Designing a minibinder for ribosomal protein bL9

The target is bL9, a protein of the large ribosomal subunit, from Campylobacterota. The site runs along a long helix and takes in neighbouring loops and strands.

Target sequence: MKVLLIKDVKNVGKAGEIKEVKDGYGQNFLVAKGYAKIATPKVVEEWKAEQERKAAEEAAEIERLTAEKAKIEAGTIRIEKPAAPIGIRGSVTNNDIAKAIKEQLGFEIDKHKVDLKKPIKSEGLHTVEIKLGHGINAAAKVDVVAVEG

Starting binder, 74 residues: SLSKENEKTFKKLVKKFKKIKKKFKGAPPVEIEAFEQLMKRFKSGNLTPFQKKKILLTMRHLLKKMEEKLKEQQ

Co-folded model of the target and the binder:
Amino acid sequence: MKVLLIKDVKNVGKAGEIKEVKDGYGQNFLVAKGYAKIATPKVVEEWKAEQERKAAEEAAEIERLTAEKAKIEAGTIRIEKPAAPIGIRGSVTNNDIAKAIKEQLGFEIDKHKVDLKKPIKSEGLHTVEIKLGHGINAAAKVDVVAVEG
Amino acid sequence: SLSKENEKTFKKLVKKFKKIKKKFKGAPPVEIEAFEQLMKRFKSGNLTPFQKKKILLTMRHLLKKMEEKLKEQQ
């Protein structure tokens, strides 16, 4: 019987390949366990259509993230913190940066995407990497400003 | 083989992309940068042939969008 693999199967093939297998192995293991589907013309066409739909969805997501990267990199993100005798009181966290992006650039990001190993405790310009997904990274310029009251 | 088919498709898409990219005037559309980032992902050493196939499908969709935008520019 011919099967369409929907998962990689050791010693059989890779996902997306059509393979000829013994009927018992195909029906009782590959199909029954969800590793493959019977490779009828209808099943193959439905699989191809689903892969095209998923690719279109991914293309749209990559476009959106690329536009977000462009907005982040186009300017400087200003974050105000209370002044101390030297520098600022407290620190700038990944949450502060995510909130500033929402307020100043008009879109939300998950604060966990902000690659900030330690809170920023000093005034001035800092570069912070934001890992947006799909290998799209933005270099955010964050200007930390000490302010009175 | 899927690996050989992927490499052939990649070269064809990149060739078409370069021709279309040259026809845009002014600031490049977002789809150009998106396509270039997918080229980088395709060239990475950590992808299976099926994962590479998915990237090529996504690149094809972006290229279609670029062609549509180019027609609107004319």

All structures and outcomes here are unverified predictions from a model, not measurements. Each step mutates the incumbent, the best binder so far, and is compared with it.

Q: Is Glu33His+Gln37Met+Arg41Asn+Lys65Tyr, in the binder's second and third helices, a predicted gain or loss for binding? The starting binder has no reliable placement, so its contacts are unknown.

A: Seemingly a loss. The variant finds no settled position either, leaving no contacts to explain why.

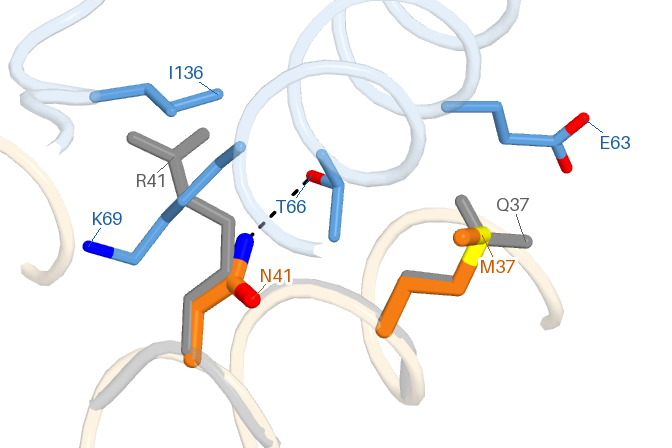
Gln37Met and Arg41Asn near target Glu63, Thr66, Lys69 and Ile136, with old side chains gray, new ones orange and target residues blue. Here and below, any dashes link polar atoms that lie close in one sampled model; only those that persist from model to model count as bonds in the text.

Q: Assume Val30Gln+Glu33Thr+Leu38Trp+Arg41Leu enters the second helix, again with no known contacts. Is binding predicted to drop?

A: Yes, it is. The placement stays uncertain and the cause unknown.

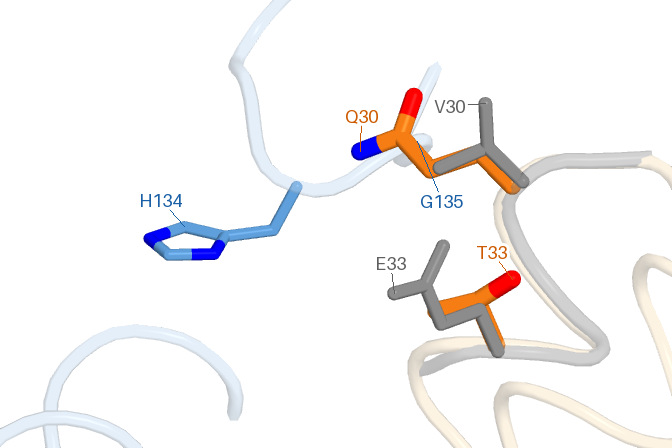
Val30Gln and Glu33Thr with target His134 and Gly135.

Q: Could Lys53Tyr, in the still unplaced third helix, give the binder a tighter hold?

A: Yes, a tighter hold is predicted, and this becomes the incumbent. The binder settles with its tyrosine brushing target Trp47. An aromatic ring may suit that neighbour better than a flexible, charged lysine.

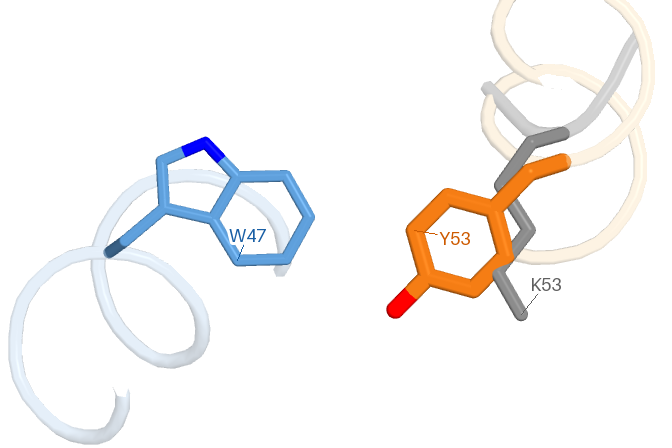
Lys53Tyr with target Trp47.

Q: Binder Ala34 grazes target Ile62 and Thr66, Arg41 forms a salt bridge with target Glu58, and binder Tyr53 and Lys54 brush target Trp47 and Gln51, respectively. Is Ala34Lys+Arg41Lys+Tyr53Leu+Lys54Gln a gain or a loss?

A: A large predicted loss, with no dependable placement. Removing the helpful tyrosine or crowding a lysine into alanine's space could contribute.

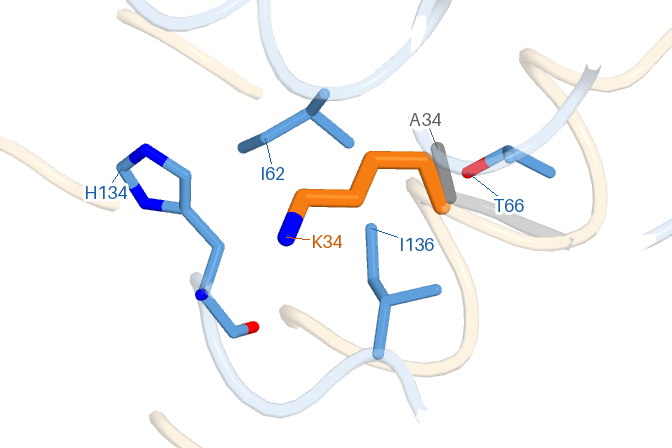
Ala34Lys with target Ile62, Thr66, His134 and Ile136.

Q: Assume Gln37Leu+Lys54Arg, where the glutamine skims target Gly135 and Ile136 and the lysine skims target Gln51. Is binding predicted to drop?

A: No, it is predicted to rise sharply, and both mutations are kept. Leucine nestles against target Ile136, a natural hydrophobic partner, and arginine lies along target Gln51 and Lys54. Closer packing probably outweighs contacts lost at binder Glu33 and Lys65, though the credit cannot be divided.

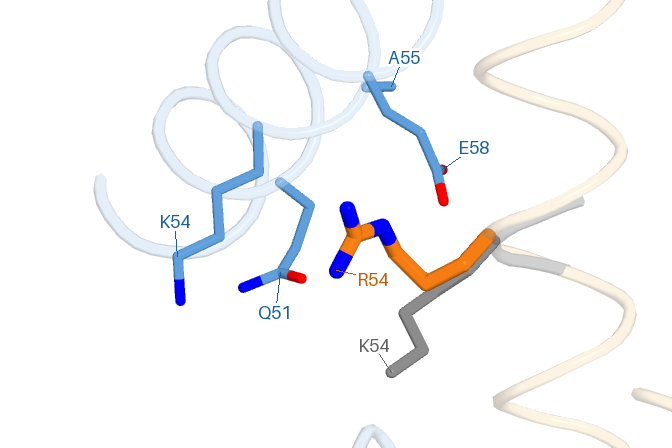
Lys54Arg with target Gln51, Lys54, Ala55 and Glu58.

Q: Could Val30Ala+Glu33Asp+Thr58Asn+His61Tyr tighten the hold? On the target, the valine covers Thr66 and Ala67, the glutamate meets Thr66 and pairs with Lys69, the threonine hydrogen-bonds to Glu58 beside Ala59, and the histidine bonds to Glu52 while covering Ala55 and Ala56.

A: No, a looser hold is predicted. Asparagine keeps the bond to target Glu58 and tyrosine covers target Ala56 and Ala59, but the links to target Glu52 and Lys69 vanish. The shorter alanine and aspartate also largely give up target Thr66, so lost reach is a plausible cause.

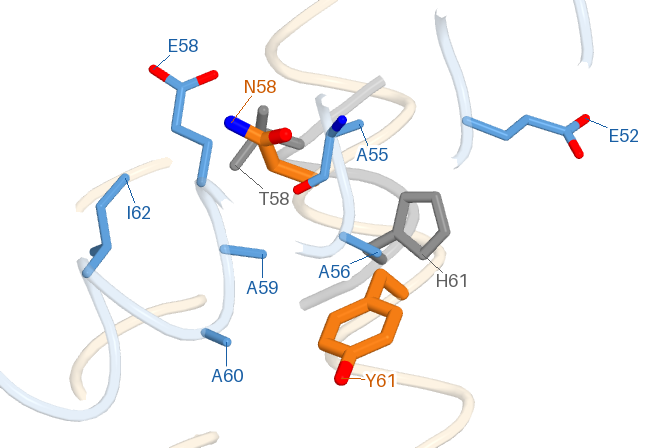
Thr58Asn and His61Tyr with target Glu52, Ala55, Ala56, Glu58 and Ala59.

Q: Binder Glu31 presses against the like-charged target Glu63, and binder Thr58 bonds to target Glu58. Is Glu31Gln+Thr58Met a gain or a loss?

A: A predicted gain, and the new incumbent. Glutamine trades repulsion for a hydrogen bond to target Glu63. Methionine gives up threonine's bond but spreads across target Ala55, Glu58 and Ala59. Charge relief and nonpolar coverage may both help.

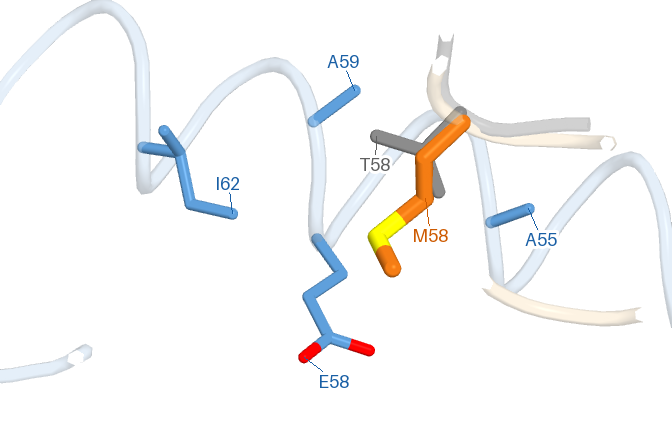
Thr58Met with target Ala55, Glu58, Ala59 and Ile62.

Q: Assume Leu2Arg+Arg54Leu. The leucine, near the binder's amino terminus, grazes target Glu17, and the arginine now pairs with target Glu58. Is binding predicted to drop?

A: Yes, a drop is predicted, although the new arginine bonds to the backbone of target Gly16. Binder Leu54 meets target Gln51 while binder Leu57 loses it, so the new leucine may disturb its neighbour.

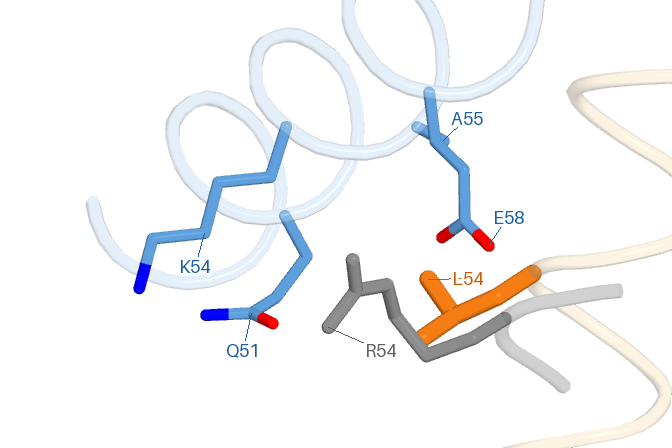
Arg54Leu with target Gln51, Lys54, Ala55 and Glu58.

Q: Could Glu33Ser+Arg54Ala tighten the hold? The old side chains form salt bridges with target Lys69 and Glu58, respectively.

A: No, the predicted hold stays similar, and the incumbent stands. Serine only skims target Thr66, and alanine target Ala55. Both bridges appear dispensable, perhaps because water competes for these charges, so a lost bridge alone hardly explains the previous step.

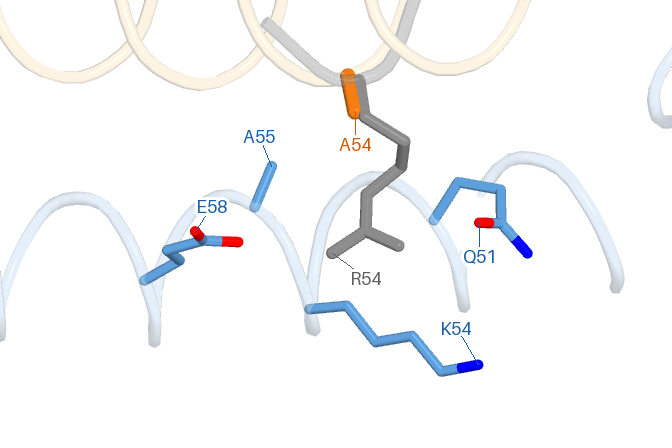
Arg54Ala with target Gln51, Lys54, Ala55 and Glu58.

Q: Binder Val30 rests on target Thr66 and Ala67, and binder Leu57 on target Gln51, Glu52 and Ala55. Is Val30Leu+Leu57Asn a gain or a loss?

A: The model suggests a loss. Leucine keeps valine's partners, but asparagine scarcely reaches target Gln51 and Ala55, and binder Met58 loses target Ala59. Thinner hydrophobic packing is the likely cost.

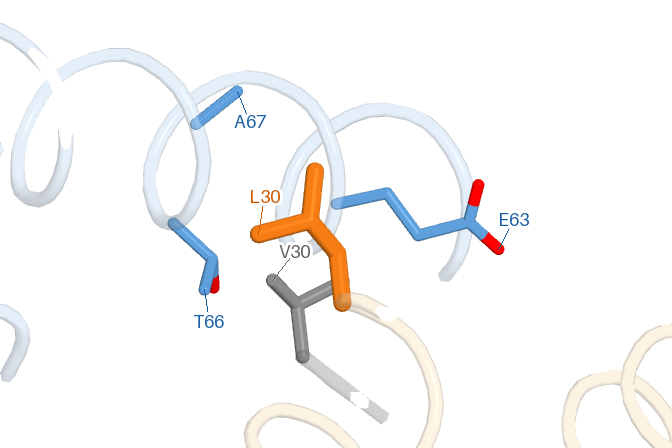
Val30Leu with target Glu63, Thr66 and Ala67.

Q: Assume Lys12Arg+Gly45Pro+Tyr53Phe+Met58Val. The first two positions have no lasting target contact, the tyrosine leans on target Trp47, and the methionine spans target Ala55, Glu58 and Ala59. Is binding predicted to drop?

A: No, it is predicted to stay level, and nothing is kept. Valine retains methionine's partners, while the other three make no stable contact. Phenylalanine's loss of target Trp47 may be offset by binder His61 regaining a bond to target Glu52.

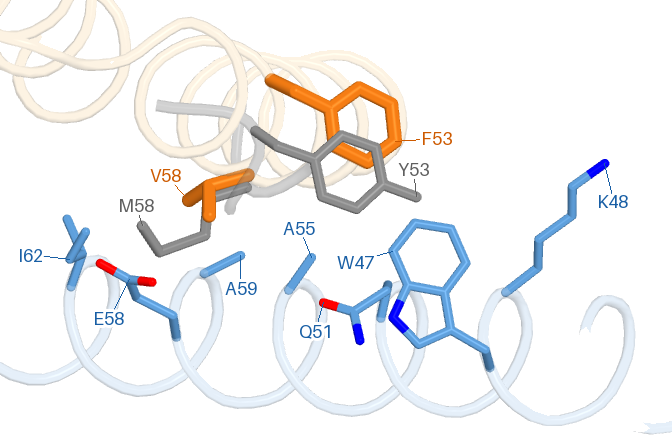
Met58Val and Tyr53Phe with target Trp47, Gln51, Ala55, Glu58 and Ala59.

Q: Could Arg41Gln+Met58Lys tighten the hold? The arginine now bonds to the backbone of target His134, and the methionine covers target Ala55, Glu58 and Ala59.

A: No, the modelled hold is similar, so the incumbent stays. Glutamine preserves the backbone bond. Lysine loses target Ala59 but lays its carbon chain over target Ala55 and pairs with target Glu58, apparently an even trade.

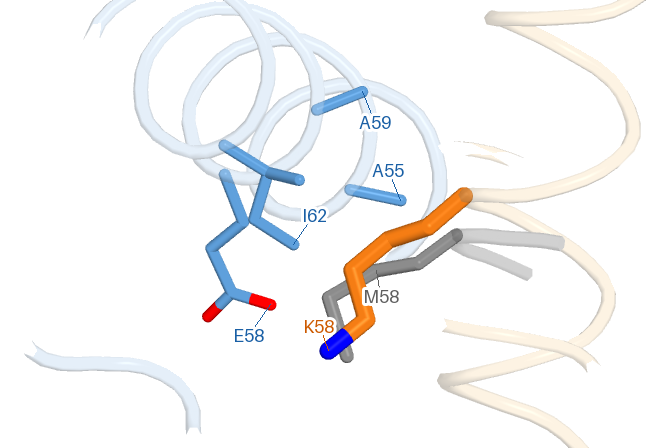
Met58Lys with target Ala55, Glu58, Ala59 and Ile62.

Q: Is Arg41Glu+Phe50Tyr+Leu57Phe+Leu62Lys a gain or a loss? On the target, the arginine bonds to His134, the phenylalanine touches Ala15, Gly16, Trp47 and Gln51, and the leucines cover Gln51, Glu52 and Ala55, and Ala59 and Glu63, respectively.

A: A heavy predicted loss, with no trustworthy placement. Extra bulk, a charge replacing a packed leucine, or a new acid near target Glu58 could each be responsible.

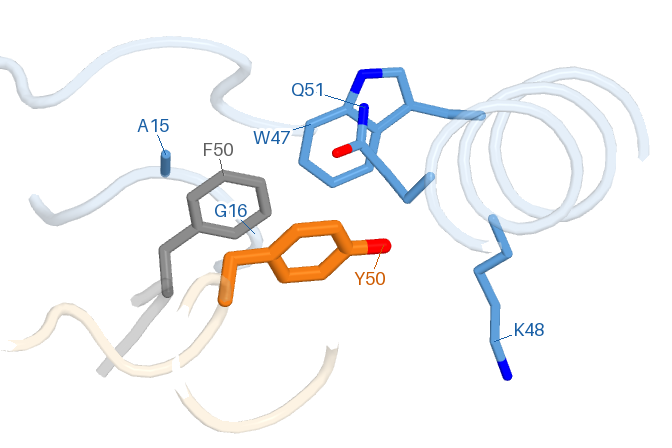
Phe50Tyr with target Ala15, Gly16, Trp47 and Gln51.

Q: Assume Leu37Asn+Arg41His+Leu57Phe+His61Thr. The old residues contact, in order, target Ile136, His134, the patch around Ala55, and Ala56 with Ala59. Is binding predicted to drop?

A: Yes, steeply, and the model can no longer place the binder. Asparagine is a poor chemical match for target Ile136, and Leu57Phe recurs from the previous step, but neither is isolated.

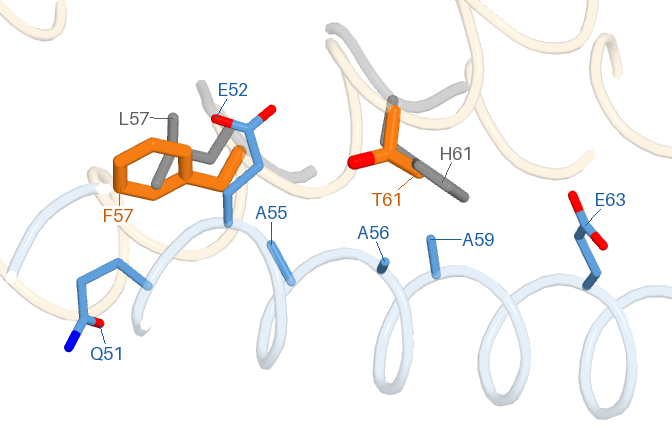
Leu57Phe and His61Thr with target Gln51, Glu52, Ala55, Ala56 and Ala59.

Q: Could Arg41Asn+Met58Tyr tighten the hold, replacing the residues that contact target His134 and target Ala55, Glu58 and Ala59?

A: No, it is expected to loosen. Asparagine keeps the backbone bond. Tyrosine reaches target Ile62, but both it and binder Leu62 miss target Ala59, suggesting that the ring fits awkwardly between the helices.

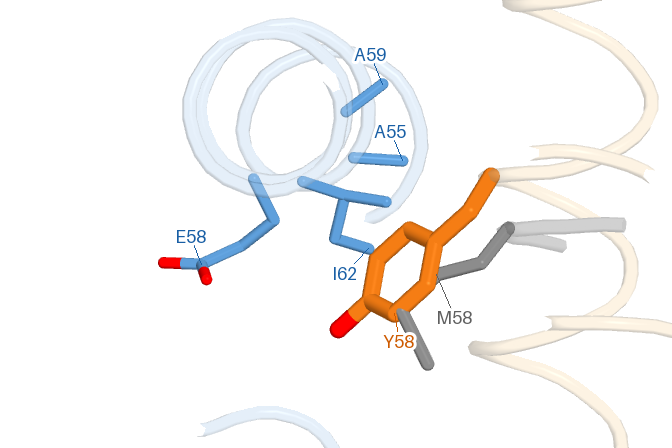
Met58Tyr with target Ala55, Glu58, Ala59 and Ile62.

Q: Is Leu37Tyr+Met58Phe+His61Lys+Lys65Asn a gain or a loss? The leucine meets target Ile136, the methionine and histidine cover target Ala55, Ala56 and Ala59 between them, and the lysine pairs with target Glu63.

A: A large predicted loss, leaving the placement unresolved. Two bulky rings may crowd the interface, though no contacts remain to check this.

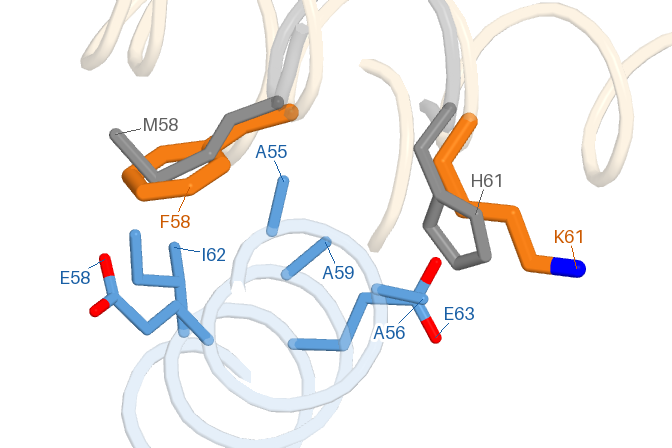
Met58Phe and His61Lys with target Ala55, Ala56, Glu58 and Ala59.

Q: Assume Arg54Leu+Lys65Val, replacing the salt-bridge partners of target Glu58 and Glu63. Is binding predicted to drop?

A: Yes, it is. Valine hardly reaches target Glu63. Binder Leu54 takes up target Gln51 and Ala55 while binder Leu57 loses both, again hinting that the two leucines compete.

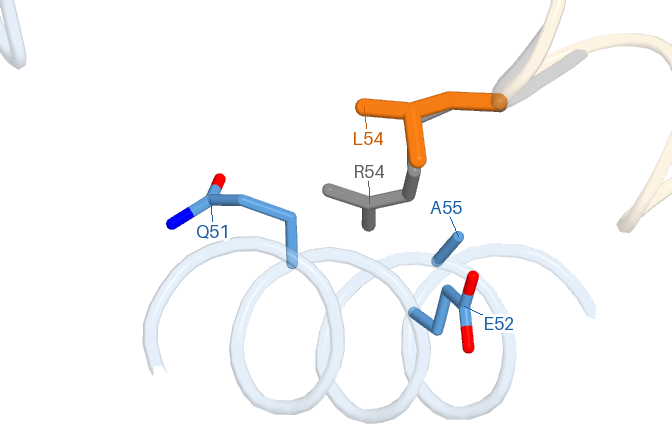
Arg54Leu with target Gln51, Glu52 and Ala55.

Q: Could Ala27Pro+Phe50Val+His61Ile+Leu62Phe tighten the hold? The alanine sits in a loop without steady contact. On the target, the phenylalanine touches Ala15, Gly16, Trp47 and Gln51, the histidine Ala56 and Ala59, and the leucine Ala59 and Glu63.

A: Yes, a tighter hold is predicted, and all four are kept. Valine retains target Gly16 and Trp47, isoleucine covers the same two alanines as histidine did, and the new phenylalanine adds target Ile62. Proline stays out of contact. A better hydrophobic fit is plausible, but no single mutation can claim it.

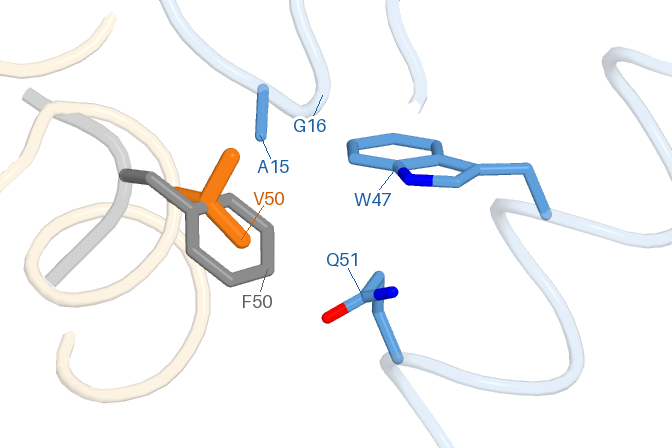
Phe50Val with target Ala15, Gly16, Trp47 and Gln51.

This incumbent is the overall best, confidently placed and predicted to bind far better than the start. It carries Ala27Pro+Glu31Gln+Gln37Leu+Phe50Val+Lys53Tyr+Lys54Arg+Thr58Met+His61Ile+Leu62Phe.

Final sequence: SLSKENEKTFKKLVKKFKKIKKKFKGPPPVQIEAFELLMKRFKSGNLTPVQKYRILLMMRIFLKKMEEKLKEQQ

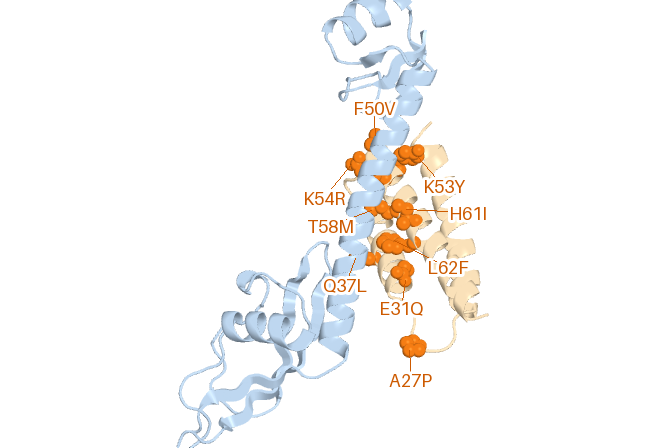
The final complex, with the target pale blue, the binder pale orange and mutated side chains as orange spheres.

The predictions favor nonpolar coverage of the target helix around Ala55, Ala56, Ala59 and Ile62, supplied by binder Leu57, Met58, Ile61 and Phe62. Binder Val50 and Tyr53 cover target Trp47, and only that tyrosine's benefit is shown in isolation. From the binder's second helix, Leu37 suits target Ile136 and Val30 suits target Thr66 and Ala67.

Among polar contacts, the favored design offers target Glu63 a neutral Gln31 and a positive Lys65, and offers the target His134 backbone a hydrogen-bond donor at binder position 41, where arginine or glutamine serves. Salt bridges from binder positions 33 and 54 look optional, and binder position 58 appears to tolerate valine or lysine.

On evidence from combined mutations, the predictions disfavor aromatic rings at binder positions 37, 57 and 58, asparagine in place of the packed leucines, leucine at binder position 54, and an acid at binder position 31 facing target Glu63.